Interviewer: How does a nanobody grip a surface where greasy rings and prolines lie among charged side chains and exposed backbone? That is the problem posed by this bacterial Ogr/Delta-type zinc finger protein.

The target sequence is: MLEEQTICSDDVTICPHCNQRMKKWRVPDFSTWSADYFYVCFNDSCPYFVKGWEHMEKTMQQHTSYRHHYDPSRGVCGPLPVYSKTALRGDIIEE

The starting nanobody is: QVQLVESGGGLAKPGGSLRLSCVATGTVFNILGMGWYRQAPGKDRELVAEISFSGRTIYADSVKGRFTISRDDAKNAVYLQMSDLKSEDTAVYYCNIDLALPSSSLPEFAAYWGQGTRVTVSS

Predicted complex (target, then binder):
Amino acid sequence: MLEEQTICSDDVTICPHCNQRMKKWRVPDFSTWSADYFYVCFNDSCPYFVKGWEHMEKTMQQHTSYRHHYDPSRGVCGPLPVYSKTALRGDIIEE
Amino acid sequence: QVQLVESGGGLAKPGGSLRLSCVATGTVFNILGMGWYRQAPGKDRELVAEISFSGRTIYADSVKGRFTISRDDAKNAVYLQMSDLKSEDTAVYYCNIDLALPSSSLPEFAAYWGQGTRVTVSS
Repeated sequence: MLEEQTICSDDVTICPHCNQRMKKWRVPDFSTWSADYFYVCFNDSCPYFVKGWEHMEKTMQQHTSYRHHYDPSRGVCGPLPVYSKTALRGDIIEE
Repeated sequence: QVQLVESGGGLAKPGGSLRLSCVATGTVFNILGMGWYRQAPGKDRELVAEISFSGRTIYADSVKGRFTISRDDAKNAVYLQMSDLKSEDTAVYYCNIDLALPSSSLPEFAAYWGQGTRVTVSS
């Protein structure tokens, strides 16, 4: 479904779609996702996120979107699915 | 599959209190978060409160200090204590749950929503 990796930016902490600095997001211990945290683009104006709503509806018949993320444990960038603007925000790590 | 059952809605007067409950049943595991949203007629659905897997809470500005979200992991339940109710709080309230799905490559999630419980605040 959302199996496509995307190209990481040269600075992996910067979203390649909107050029804004991403935030660290705490990955739950119970997940199969091996990283302690991801970098995630939480910019609601990011074109990737904004266009993702229409893309998911057309391709998967789902009313969801995705945000760009970087997984430092694997060195992989790609979509992180979200069902709303507020999804996942509760576990942003503030520095 | 997961089913969410809301209860506790109804009619309240301004300044009153209500407690909403939502119980998740079925194959419930790996909860990323639970929350409450609301939708008034003619408006978009908006966040009211959310509680994450680590227990952190987020509230809409309009309800801070008046509403409290809590969860009971043993019952897979989430609650919304509403105090000092105002006419602006009139809406259908929906609970939701967000589950982390097993994944070998990119992360996958599932979101489930309840059917809603109506809250009416009128003098």

Designer: It has to cover the nonpolar patches while giving buried polar groups a partner. Every structure and outcome here is computed rather than measured. Numbering runs sequentially along each chain, without an antibody scheme. Each swap alters the nanobody and is compared with the reference, the best design so far.

Interviewer: What does D98Y do in CDR3?

Designer: The modelled interface improves. Asp98 only grazes the target's Tyr83, whereas Tyr98 rests against it and hydrogen bonds to the backbone of target Pro81. A ring with a polar tip seems to suit both neighbours. This becomes the reference.

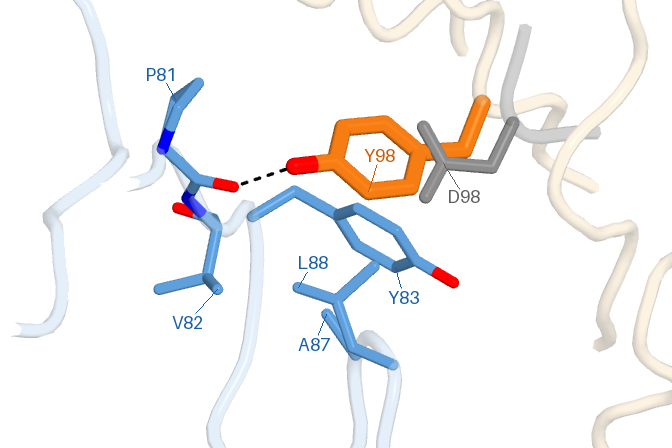
D98Y near target Pro81 and Tyr83, with the old side chain gray, the new one orange and target residues blue. These views use one predicted model apiece and draw its polar contacts as dashes; only those that persist from model to model count as bonds in the text.

Interviewer: And A100Y with L106Y, in the same loop?

Designer: The pair is predicted to diminish binding. Ala100 skims the target's Phe30 and Trp33; Tyr100 lies against both and Ser31, with hydrogen bonds to Thr32 and Trp33. But position 106 trades target Pro79 for Met1, and the binder's Ile58 leaves target Gly90. Neither swap can be blamed individually.

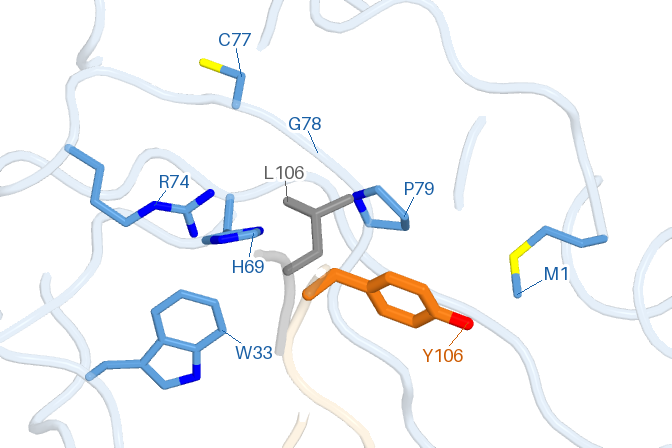
L106Y with target Met1, Trp33 and Pro79.

Interviewer: What about adding a hydroxyl in CDR3, with F109Y?

Designer: That is expected to hurt. Phe109 nestles among the target's Trp33, Leu80, Pro81 and Leu88, while Tyr109 keeps only Pro81, and new contacts elsewhere don't compensate. The hydroxyl probably fits poorly in so greasy a spot.

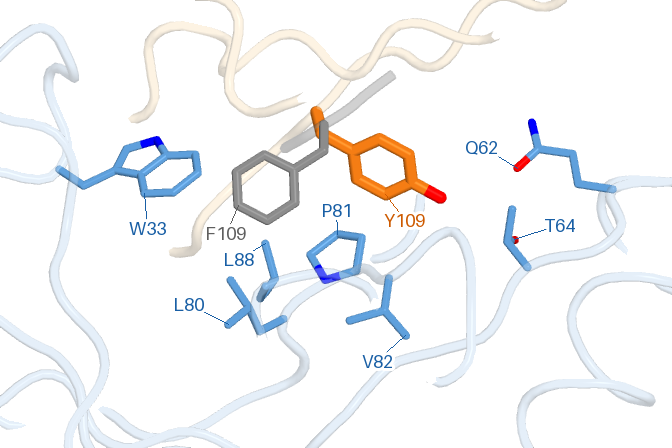
F109Y among target Trp33, Leu80, Pro81 and Leu88.

Interviewer: How do P102T and L106D fare in CDR3?

Designer: The modelled interface deteriorates. Thr102 sits closer against target Thr32 than proline does. Asp106 gives up target Pro79 for a salt bridge with Arg74 and a backbone hydrogen bond to Trp33. The cost of stripping water from a charge, or a looser loop, might outweigh those gains.

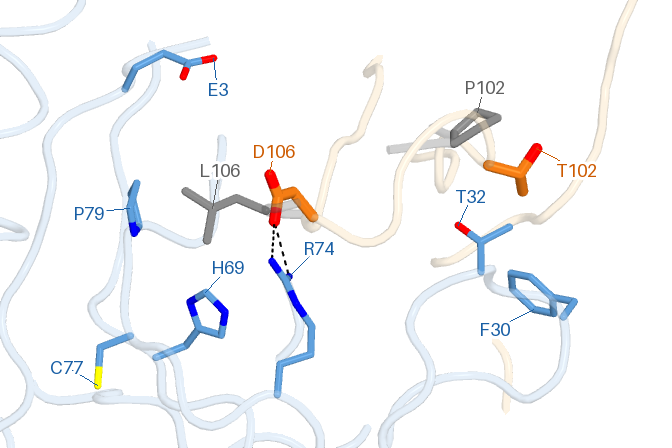
P102T and L106D near target Thr32, Arg74 and Pro79.

Interviewer: Suppose that loop takes two tyrosines, S105Y and P107Y?

Designer: Predicted binding diminishes. Ser105's backbone hydrogen bond to target Arg74 goes, and Tyr105 finds no lasting partner. Pro107 tucks among the target's Trp33, Phe38, His69 and Leu80, but Tyr107 merely brushes Trp33, Leu80 and Pro81. That hollow may favor a compact ring, though the swaps aren't separated.

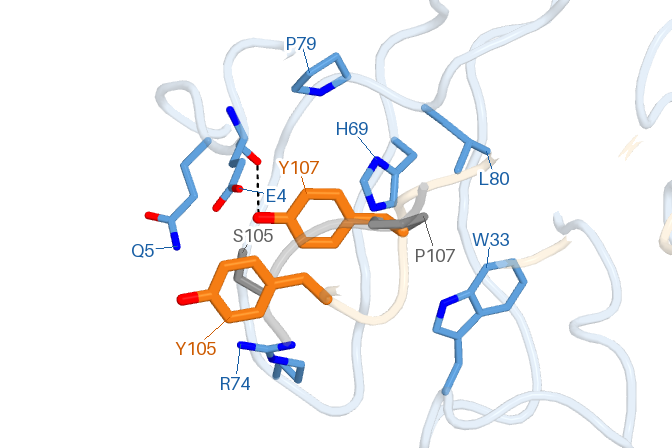
S105Y and P107Y near target Trp33, His69, Arg74 and Leu80.

Interviewer: Over in CDR2, what happens with F53Y?

Designer: Predicted binding is essentially unchanged. Both rings lie against the target's Pro28, Phe30 and Asp91, and tyrosine exchanges packing on Arg26 for a hydrogen bond to its backbone. It looks like an even trade, and Phe53 stays.

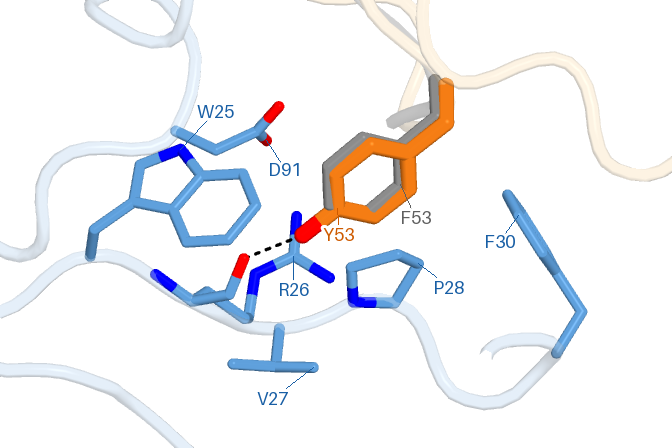
F53Y beside target Arg26, Pro28, Phe30 and Asp91.

Interviewer: And I31M in CDR1 with P107M in CDR3?

Designer: They are expected to hurt badly. No reliable bound arrangement emerges, so the methionines' contacts can't be read. Ile31 only grazes target Phe30, making the loss of the well-buried Pro107 the likelier cause, but that is an inference.

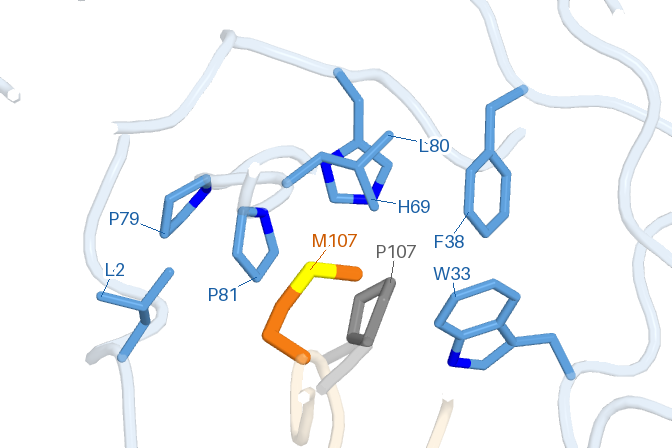
P107M with target Trp33, Phe38, His69 and Leu80.

Interviewer: What if CDR3 takes L106F and F109L?

Designer: The modelled interface deteriorates. Phe106 loses leucine's contact with target Pro79 and settles nowhere else. Leu109 retains the target's Trp33 and Pro81 but not Leu80 or Leu88. The composition is identical, so placement seems to matter more than overall greasiness.

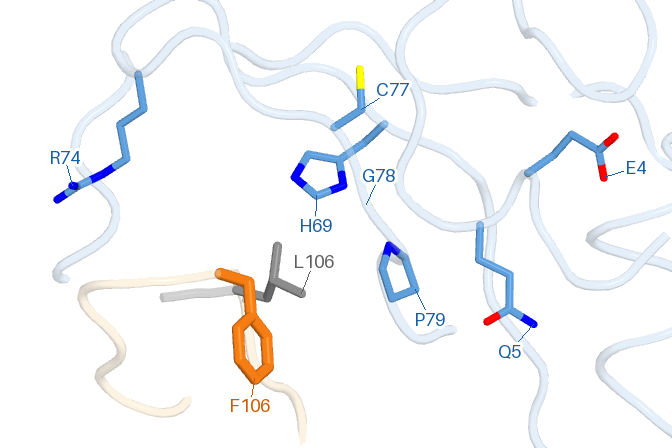
L106F near target Arg74 and Pro79.

Interviewer: The next round is Y98R. What follows?

Designer: It is predicted to diminish binding sharply. Tyr98 engages the target's Pro81 backbone and Tyr83, while the arginine version has no dependable docked structure. A flexible, charged chain is presumably a poor substitute for the ring.

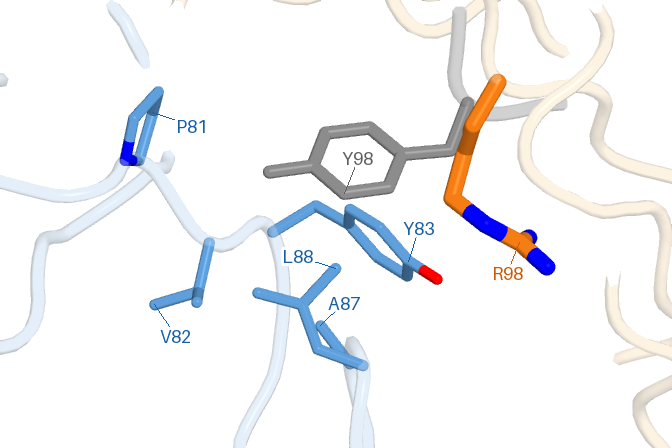
Y98R with target Pro81, Tyr83 and Leu88.

Interviewer: How about S105L with A111H, both in CDR3?

Designer: Together they are predicted to boost binding. Position 105 trades its backbone hydrogen bond to target Arg74 for packing against Gln5 and Val76. His111, like alanine, touches target Tyr83, and the binder's Leu106 leaves target Pro79. Added nonpolar burial may explain the gain, but neither swap earns sole credit. Both enter the reference.

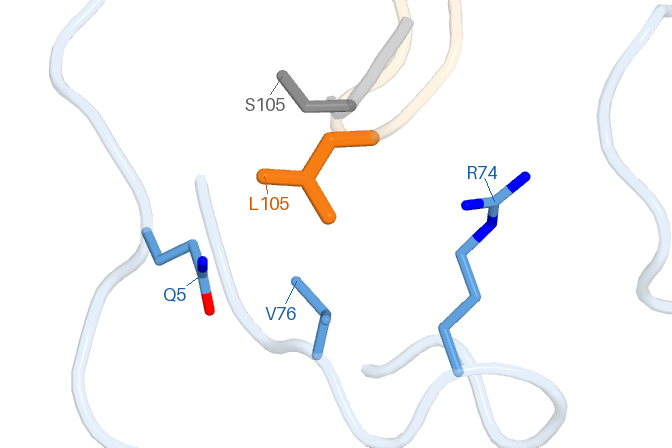
S105L beside target Gln5, Arg74 and Val76.

Interviewer: What does L106Y do alone on this reference?

Designer: It is expected to hurt. Leu106 now rests on target Glu4, whereas tyrosine only skims Trp33 and Arg74. The binder's Tyr37 and Ser103 lose hydrogen bonds to target Thr86 and Trp33, and its Leu105 leaves target Val76. The ring seems to unsettle more than its own position.

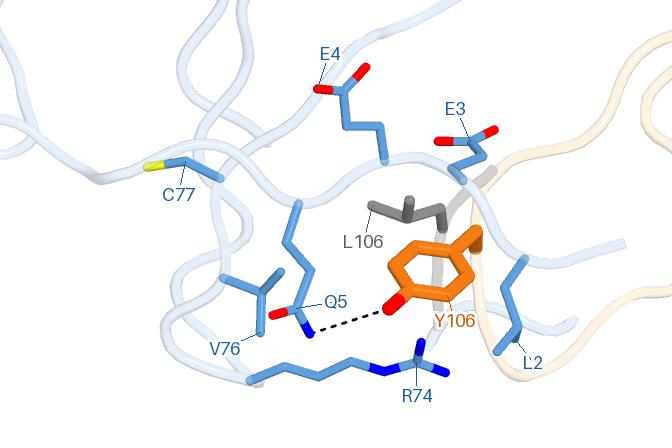
L106Y near target Glu4, Arg74 and Val76.

Interviewer: And S103F, nearby in CDR3?

Designer: The modelled interface deteriorates severely. Ser103 makes a backbone hydrogen bond to target Thr32 and another bond to Trp33; phenylalanine makes neither and hardly reaches Thr32. The binder's Ser104 switches from target Arg74 to Thr32, and its Leu105 loses target Val76, suggesting that the bulk displaces the loop.

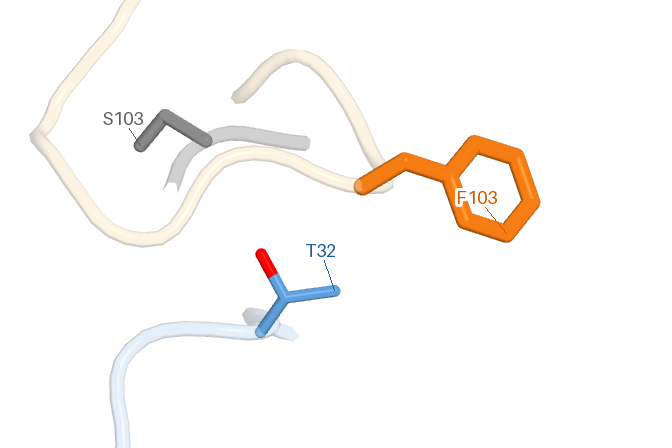
S103F near target Thr32, with the old binder laid onto the new pose.

Interviewer: What about S103T, which retains a hydroxyl?

Designer: That is also predicted to diminish binding, though less. Threonine keeps both of serine's hydrogen bonds, to target Thr32 and Trp33, so the contacts don't explain the decline. There may be little room for branching.

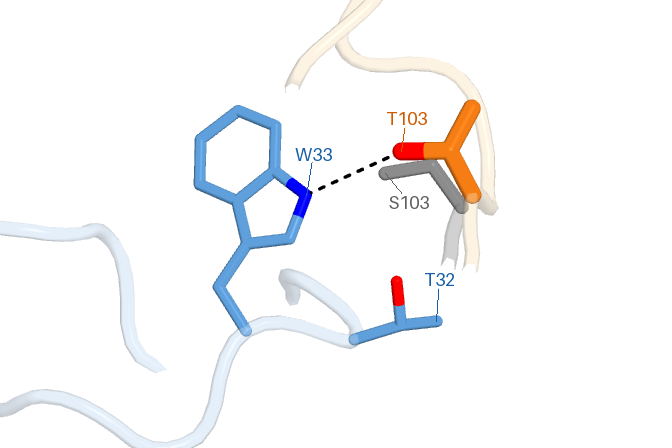
S103T beside target Thr32 and Trp33.

Interviewer: What comes of R56S in CDR2 with A100T in CDR3?

Designer: The combination is expected to hurt. Ser56 keeps arginine's contact with target Gly90 and adds a hydrogen bond to its backbone, while Thr100 touches target Trp33 as alanine does. The losses lie elsewhere: the binder's Leu32 leaves target Phe30, and framework Tyr37 leaves target Ser84 and Thr86. Which swap causes that is unclear.

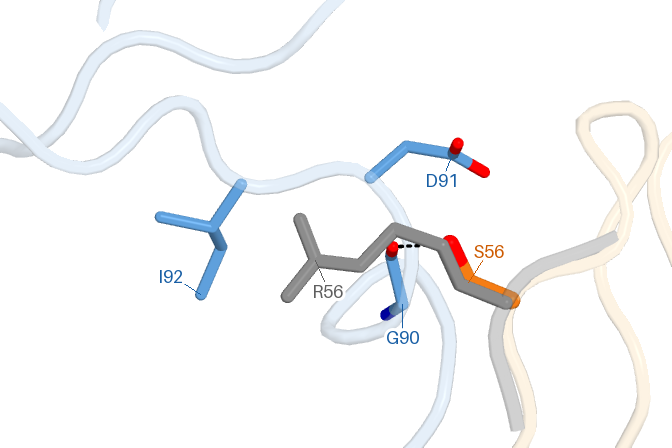
R56S near target Gly90, Asp91 and Ile92.

Interviewer: Back in CDR3, how does Y98L fare?

Designer: Predicted binding diminishes greatly. Leucine still touches target Tyr83 but loses tyrosine's contact with Leu88 and its hydrogen bond to the Pro81 backbone. Taken with aspartate and arginine, this suggests the position needs ring packing and a hydrogen bond together.

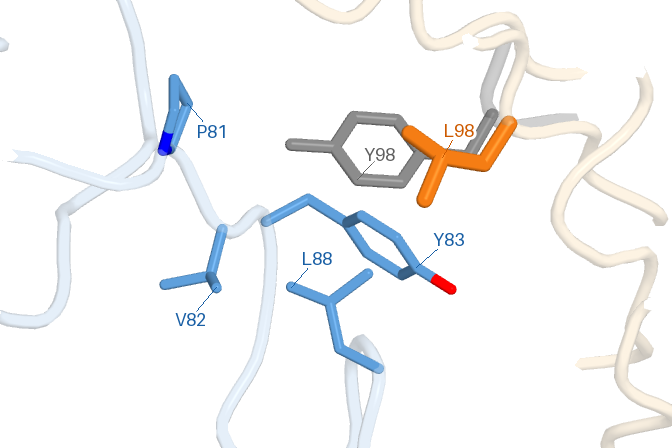
Y98L among target Pro81, Tyr83 and Leu88.

Interviewer: And L32I in CDR1?

Designer: The modelled interface improves. Leu32 touches the target's Trp25, Pro28 and Phe30, and Ile32 only the latter pair, so the contacts don't account for the gain. Branching nearer the backbone may steady the loop. The swap joins the reference.

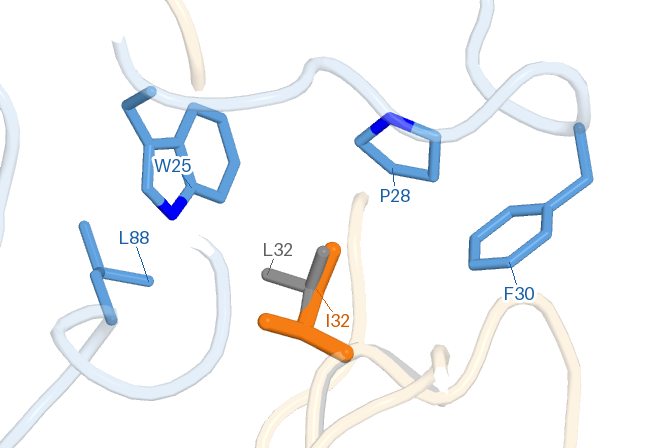
L32I beside target Trp25, Pro28 and Phe30.

Interviewer: What does S54Y do in CDR2?

Designer: It is expected to hurt considerably. Ser54 hydrogen bonds to target Asp91. Tyrosine replaces that bond with packing on the target's Arg26, Pro28, Asp29 and Asp91, and hydrogen bonds to Val27 and Asp29. Yet the binder's Ile32 loses target Pro28 and Phe30, and its Phe53 loses target Arg26. The new contacts apparently displace more valuable ones.

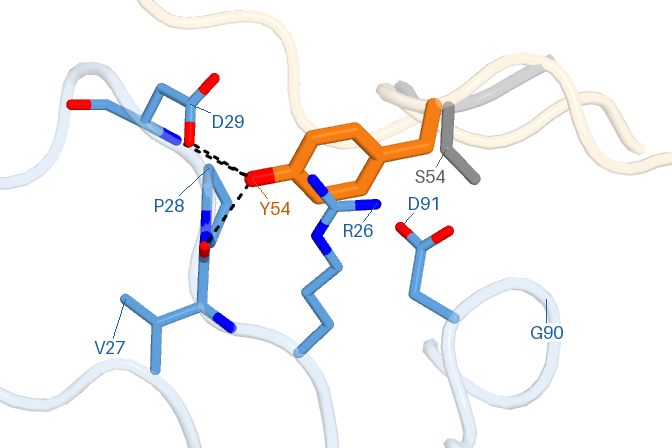
S54Y near target Arg26, Pro28, Asp29 and Asp91.

Interviewer: And F53V in CDR2 with P102K in CDR3?

Designer: The modelled interface deteriorates markedly. Of Phe53's target partners, Arg26, Pro28, Phe30 and Asp91, valine keeps only Phe30. Lys102 leans on target Thr32, which proline just grazes, and the binder's Ala100 leaves target Trp33. Losing the ring is a plausible cause, since tyrosine is tolerated there, but the lysine could contribute.

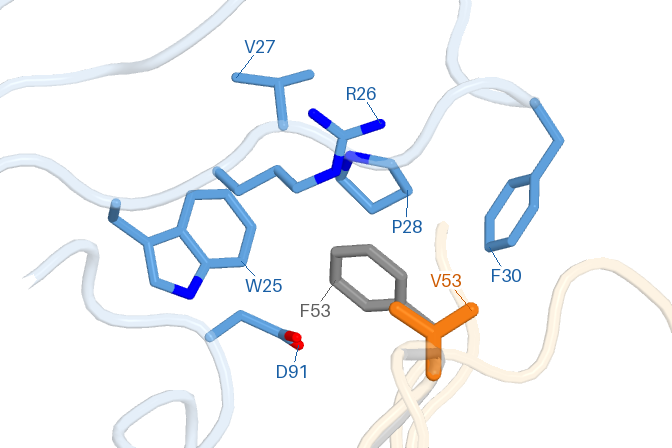
F53V among target Arg26, Pro28, Phe30 and Asp91.

Interviewer: Which design comes out best overall?

Designer: The one carrying L32I, D98Y, S105L and A111H. Its interface is confidently modelled, and it is predicted to bind far better than the start.

Its sequence is: QVQLVESGGGLAKPGGSLRLSCVATGTVFNIIGMGWYRQAPGKDRELVAEISFSGRTIYADSVKGRFTISRDDAKNAVYLQMSDLKSEDTAVYYCNIYLALPSSLLPEFAHYWGQGTRVTVSS

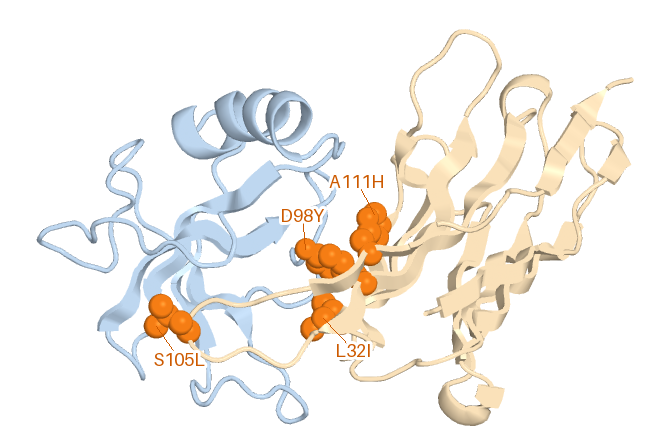
The whole final complex, with the target pale blue, the binder pale orange and side chains that differ from the start as orange spheres.

Interviewer: So what does this target want from a binder?

Designer: In CDR3, the predictions favor Tyr98 against the target's Tyr83 and Pro81 backbone, a small polar Ser103 at Thr32 and Trp33, and nonpolar Pro107 and Phe109 around Trp33 and Leu80. Leucine is preferred at 106, and Leu105 and His111 are supported as a pair.

Elsewhere, they favor Ile32 and an aromatic ring at 53 over the target's Pro28 and Phe30, with Ser52 and Ser54 bonding to its Asp91. The binder's Tyr37 and Glu50 add hydrogen bonds along the target's Tyr83 to Thr86 stretch, though neither is varied.

They argue against bulk at binder positions 54 and 103, tyrosine at 106 or 109, and giving up the tyrosine at 98. Extra contacts at one position are not expected to help when they pull neighbours off the target.